# Fitting a minibinder to a Streptomyces ANTAR protein

The target, an ANTAR domain-containing protein from Streptomyces: MPSRDEQLARLEEEVAQLRQAVASHAVIDQAIGVLICLHQLSPADGFTVLRVASQLANTKLHTVAEAVLDWAHTRQPLPAPLKEALNEALRAYPGAGTPES

The starting minibinder, 92 residues long: SLSLFSPEEVEEMRAFARSPEGRAEVRRRFDRIIERQEARGVPIDPEELRRELERIIESFARTGKIVVKGKYGYILRALPFLIHAILAERRQ

The predicted pose of the binder on its target:
């Protein structure tokens, strides 16, 4: 059986992992809200766009979400691989259009 | 997250949120968002959403913080980015 110290270390790691998952989820929620407000997607479609873009760019979902938020903040173009992935994901929603400013 | 914005940007957004013109512009933008969500079949109670929006605008203007709970969080959490976009448009 693991020692009490080993059990405590394991629980502390689990708490840290759960806290990071919660923080990553919050970033994703914000990115969905940005897509709704600036590009007129439904909530479900906003999540789908992020997920498809993540798959196309082979990039973690929270990283895609961070890039969307950074674009919304800076108004600078996204890095080319991610920009192309997001544009492709958005093609399924023609009323939404491409992120442009 | 407000951490993406510099303290100068946050204060500019807060001043906009305090102003009657700024509040009116945010309301207009939000009304268009509501119309488009309704057109897509998203279930929304517009009066409830507008009440939540007013509460969050006032809290942000006063404290610089946004705390969103409830079923309209998915849209209300974007408020700082909407205000930022409006301010960027006005500089153009």

The site centred on two target helices, one carrying Q30, G33, V34, I36 and C37, the other L69, A72 and H73, with the Q40–S42 loop alongside. Binder helix 4 lay across both helices, helix 2 met the loop, and the N-terminal residues reached toward target Q30, L69 and H73.

All structures and effects here come from computational prediction, and real binding may differ. Each round mutated the best design so far, called the parent. Residues belong to the binder unless marked as the target's.

## The N-terminal loop and helices 2 and 4

Round 1 combined L4Y and R77K. L4 had rested against target L69 and hydrogen-bonded through its backbone to target H73, while R77 only grazed target D29 and Q30. Predicted affinity was higher, and both mutations were kept. Y4 preserved leucine's contacts, K77 settled against target Q30, and R36 gained a hydrogen bond to the backbone of target G95. The slimmer lysine may have fitted better, though either mutation could be responsible.

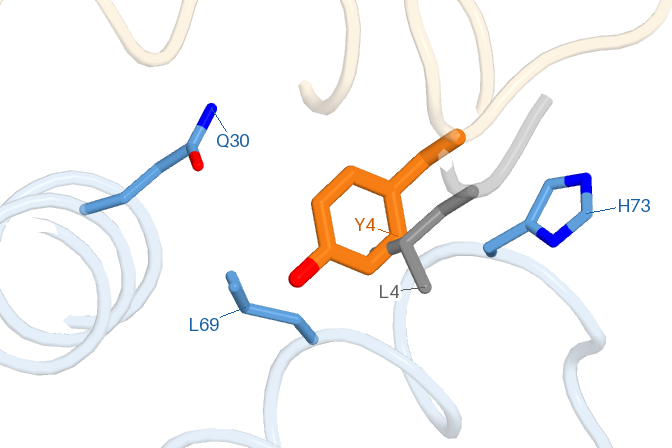
L4Y, with the old side chain gray, the new one orange, and target Q30, L69 and H73 blue. Each close-up shows one of several predicted models, with close polar atoms joined by dashes; the text counts only contacts that most of the models share.

Round 2 tried F5H, R36E and A85L. F5 had leaned on target H73, R36 had contacted target Q40 and G95, and A85 had brushed target L38 and R75. The result was a predicted loss. The variant could not be placed reliably, but reversing the charge at position 36 would remove a hydrogen-bond donor.

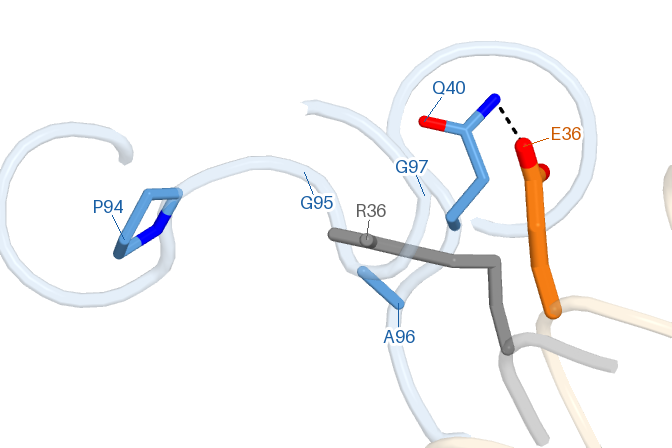
R36E near target Q40 and G95.

Round 3 made Y4L, I33L and P80A. Y4 had touched target L69 and H73, and I33 target C37, while P80 had no consistent partner. Predicted affinity was much lower, with no dependable pose. Leucine had served at position 4 originally, so suspicion falls also on altered packing at 33 or a reshaped helix 4.

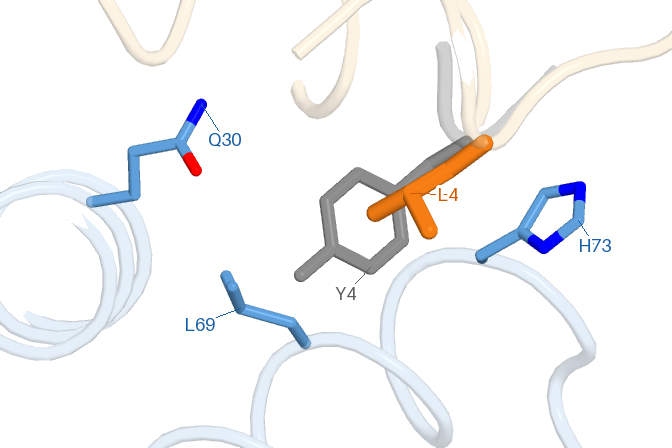
Y4L beside target Q30, L69 and H73.

In round 4, F5R, R36K and Y74M replaced residues touching target H73, target Q40 and G95, and target I36 and P43, respectively. They were predicted to destabilize the complex severely. The new contacts were uncertain, but losing two aromatic rings may have removed useful packing surfaces.

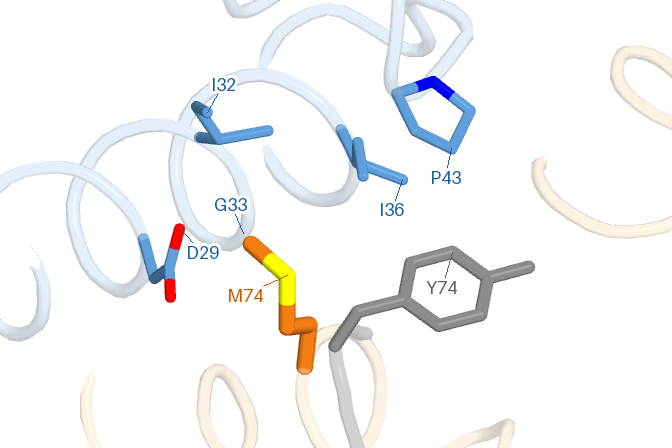
Y74M, overlaid on the parent's pose, near target I36 and P43.

Round 5 brought Y4S, I33F and H84Y. Y4 had lain against target L69 and I33 against target C37, while H84 had pressed on target H73 and hydrogen-bonded to its backbone. The modelled interaction got much weaker, and no clear arrangement emerged. Serine may have offered too little surface, or the larger rings too much bulk.

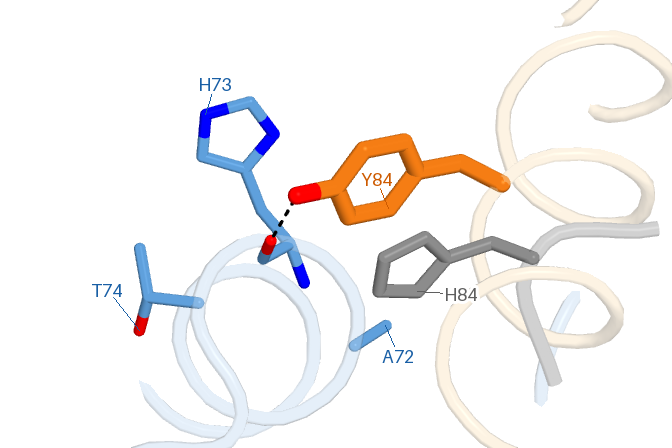
H84Y beside target A72, H73 and T74.

Round 6 paired S1Y, at a light contact with target Q30, and H84N, at the contact with target H73. A large predicted loss followed, leaving the binder's position unresolved. Asparagine can form hydrogen bonds, but perhaps could not replace histidine's ring.

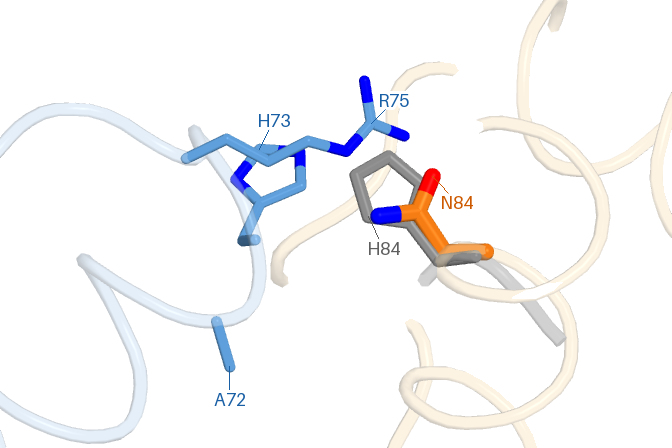
H84N near target A72, H73 and R75.

Round 7 introduced V42A and L82D. V42 had nestled against target S42 and P43, and L82 had skimmed target C37 and L38. The pair was predicted to be very harmful. Without a trustworthy pose, one plausible reading is that alanine lost packing while aspartate put a charge beside nonpolar surface.

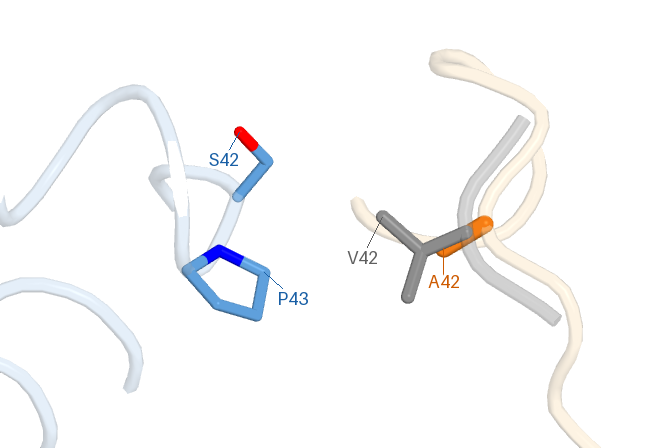
V42A, overlaid on the parent's pose, with target S42 and P43.

## Helix 4 and the contacts around it

Round 8 combined I56A, I66L and A78G. Only A78 had steadily touched the target, at G33, V34 and C37. This set was predicted to stabilize the complex and became the parent. G78 made only faint contact, but L82 now packed against target L38 and R40 against target L41, while R36 lost its bond to target G95. Removing a methyl group may have let the helix settle closer, although the other mutations could have contributed.

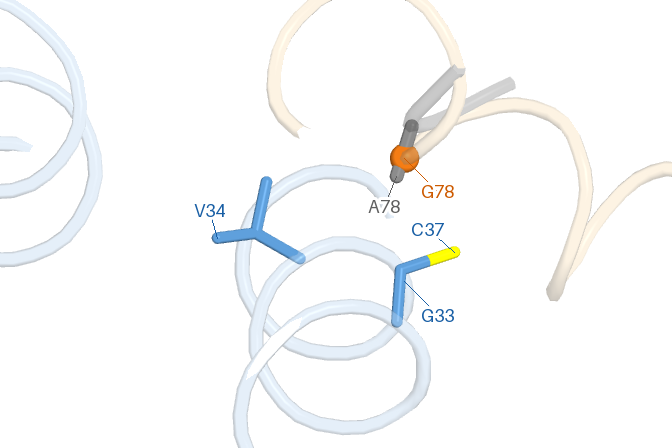
A78G facing target G33, V34 and C37.

Round 9 tested F5S, R40H and A88W. F5 had touched target H73, and A88 had grazed target R75. R40 had contacted the target's Q40–S42 loop and formed a salt bridge with target D45. Predicted affinity was lower. S5 hydrogen-bonded to target H73 as E9 stopped doing so, and W88 lay against target R75. H40 kept the bond to target Q40's backbone but lacked the salt bridge, suggesting that arginine's reach and charge were useful.

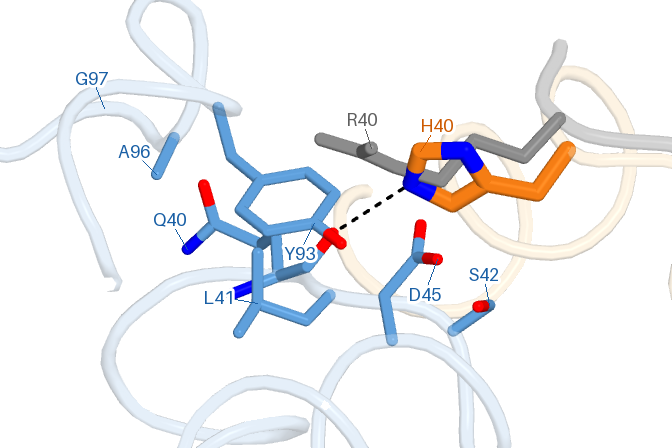
R40H beside target Q40, L41, S42 and D45.

Round 10 made F81T and H84V. F81 had spanned target V34, L69, A72 and H73, next to H84's contact with target H73. The modelled interaction became far weaker. T81 reached only target L38 and A72, V84 scarcely met target R75, and hydrogen bonds to target H73 from positions 4, 9 and 84 disappeared. Small branched side chains probably could not fill the space the rings had left.

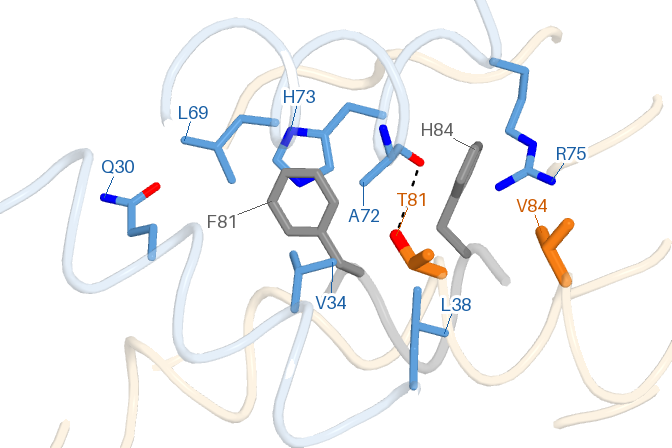
F81T and H84V with target V34, L38, L69, A72 and H73.

Round 11 tried F5Y, K77A and L82P. F5 had contacted target H73, K77 had formed a salt bridge with target D29, and L82 had rested on target L38. The predicted loss was large, and the pose uncertain. Proline may have distorted helix 4, and alanine could not supply lysine's charge.

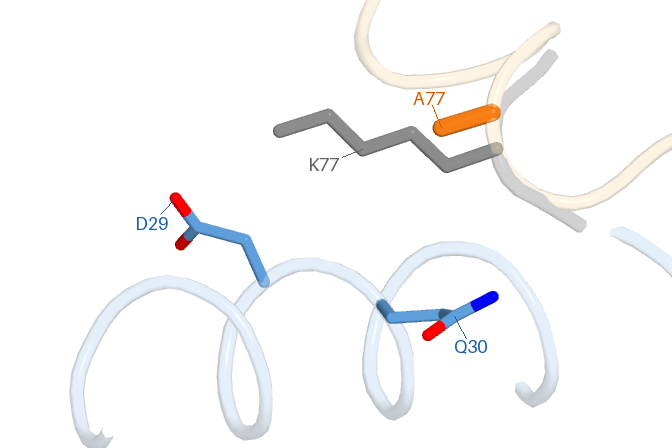
K77A, overlaid on the parent's pose, near target D29 and Q30.

## Helix 2 near target C37

Round 12 introduced A17L, F30V and D31E. F30 had lightly touched target C37, and the others had no regular target partner. There was a predicted gain, and all three were carried forward. None of the new residues made a lasting target contact, so the contacts do not explain it.

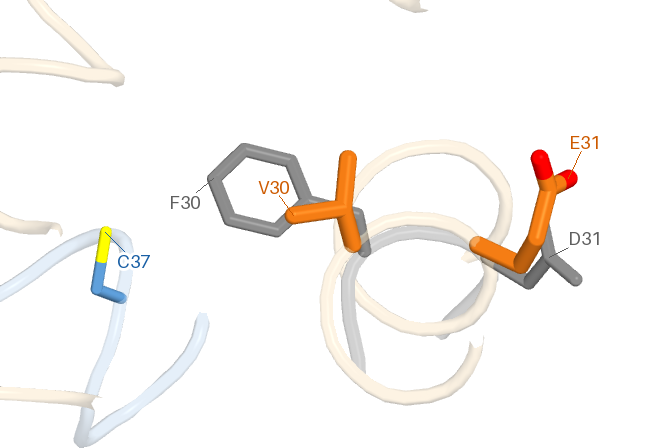
F30V and D31E with target C37.

Round 13 paired I33L and H84Y, at the contacts with target C37 and H73. Predicted affinity was far lower. L33 shifted to target I36, and Y84 retained histidine's contacts, but A88 lost the packing it had by then acquired against target R75. Leucine's different branching or tyrosine's bulk may have disturbed the fit.

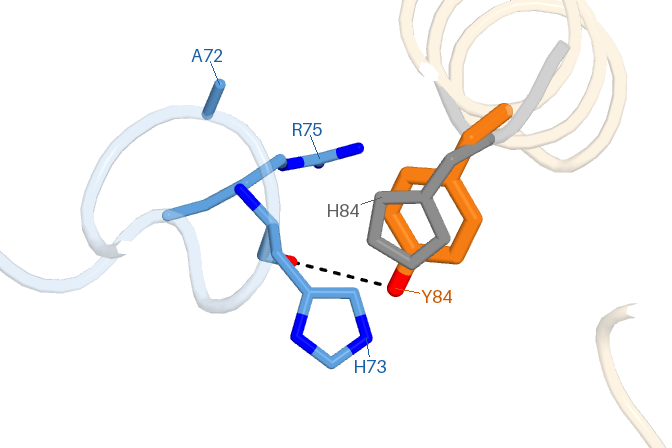
H84Y with target A72, H73 and R75.

In round 14, F5Y and I33F enlarged residues that had lain on target H73 and C37. Together they were predicted to be strongly harmful. No reliable complex emerged, so crowding at either position is only a guess.

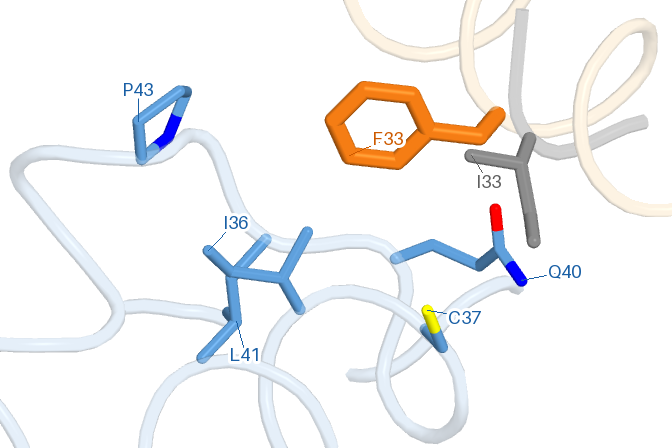
I33F near target I36, C37 and Q40.

## Around target Q30, Q40 and H73

Round 15 made A56V, K69E and K77R. Only K77 had a steady partner, target Q30. The set was predicted to be harmless but no help, and the parent stayed. R77 touched target D29 and Q30 and added a backbone hydrogen bond to the latter. Either long, positive side chain seemed acceptable here, and extra contacts did not guarantee a predicted gain.

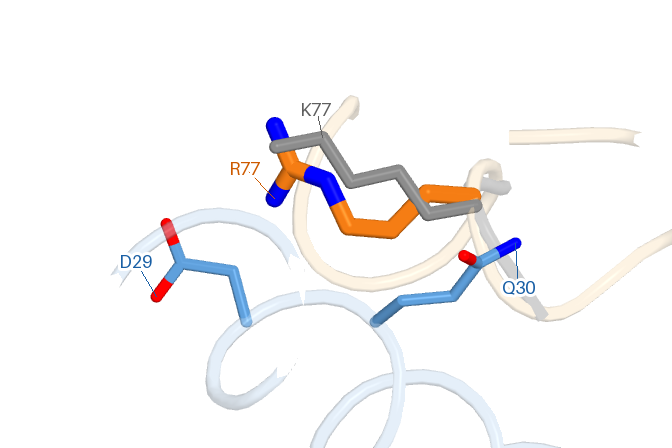
K77R beside target D29 and Q30.

Round 16 combined F5Y, R40S and K77N, changing contacts with the target's H73, Q40–S42 loop and Q30, respectively. The modelled interaction weakened sharply, with no well-defined pose. Serine and asparagine may have been too short to reach the old partners.

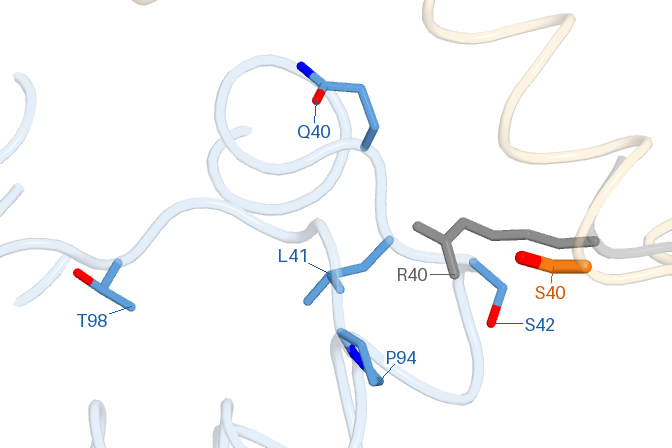
R40S near target Q40, L41 and S42.

Round 17 tried F5Q and R36Y, where the old residues had leaned on target H73 and Q40. The pair was predicted to destabilize the complex greatly. Placement was unreliable, but losing a ring at 5 or stiffening the side chain at 36 could have spoiled the packing.

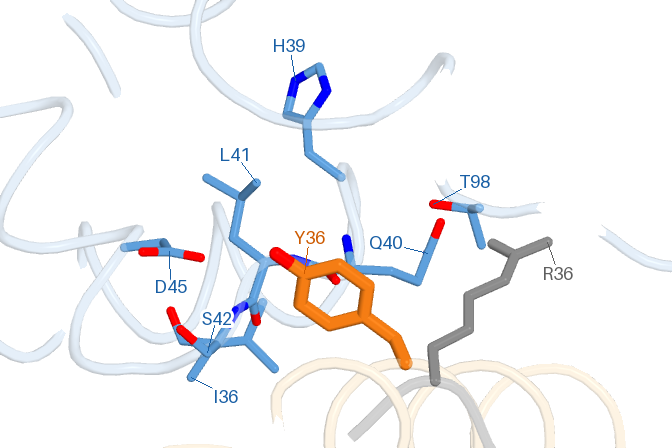
R36Y, overlaid on the parent's pose, near target H39, Q40 and L41.

Round 18 made Y4L and H84R, at the contacts with target L69 and H73. Predicted affinity was much lower. L4 contacted target H73 instead of L69, R84 kept the bond to target H73's backbone but lost the packing, and A88 left target R75. A hydrogen bond alone was apparently no substitute for the two rings' fit.

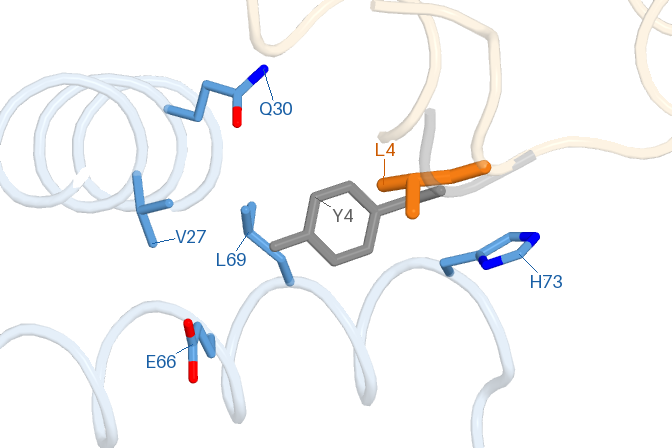
Y4L among target Q30, E66, L69 and H73.

## The whole interface

The best design came from round 12, with predicted affinity far higher than at the start. It carried L4Y, A17L, F30V, D31E, I56A, I66L, R77K and A78G.

Its sequence: SLSYFSPEEVEEMRAFLRSPEGRAEVRRRVERIIERQEARGVPIDPEELRRELERAIESFARTGKLVVKGKYGYILKGLPFLIHAILAERRQ

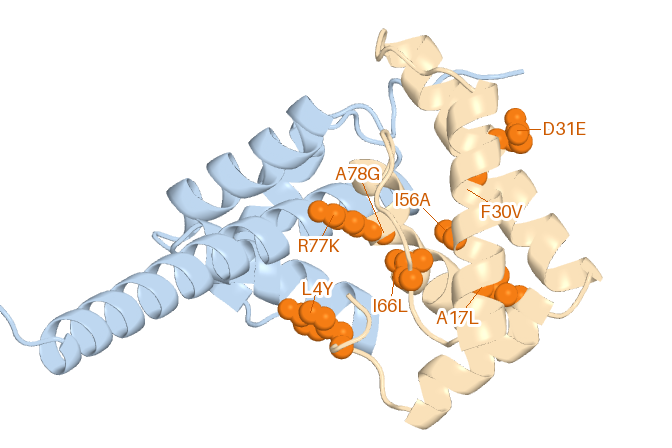
The final complex, with the target pale blue, the binder pale orange and side chains that differ from the start as orange spheres.

The predictions favored rings around target L69 and H73: Y4, F5, F81 and H84, supported by a hydrogen bond from E9. Along the target helix bearing I36, C37 and L38, they favored nonpolar packing from I33, Y74, I75 and L82, with a tiny residue at 78 and lysine or arginine at 77. At the target's Q40–S42 loop, they favored long polar side chains, R36, Q37 and R40, flanked by V42.

Mutations always came in groups, so these preferences remain inferences. Still, every round that altered F5, I33 or H84 gave a predicted loss, even with conservative replacements. The predictions also argued against shortening R40 or F81, and against placing aspartate or proline at 82.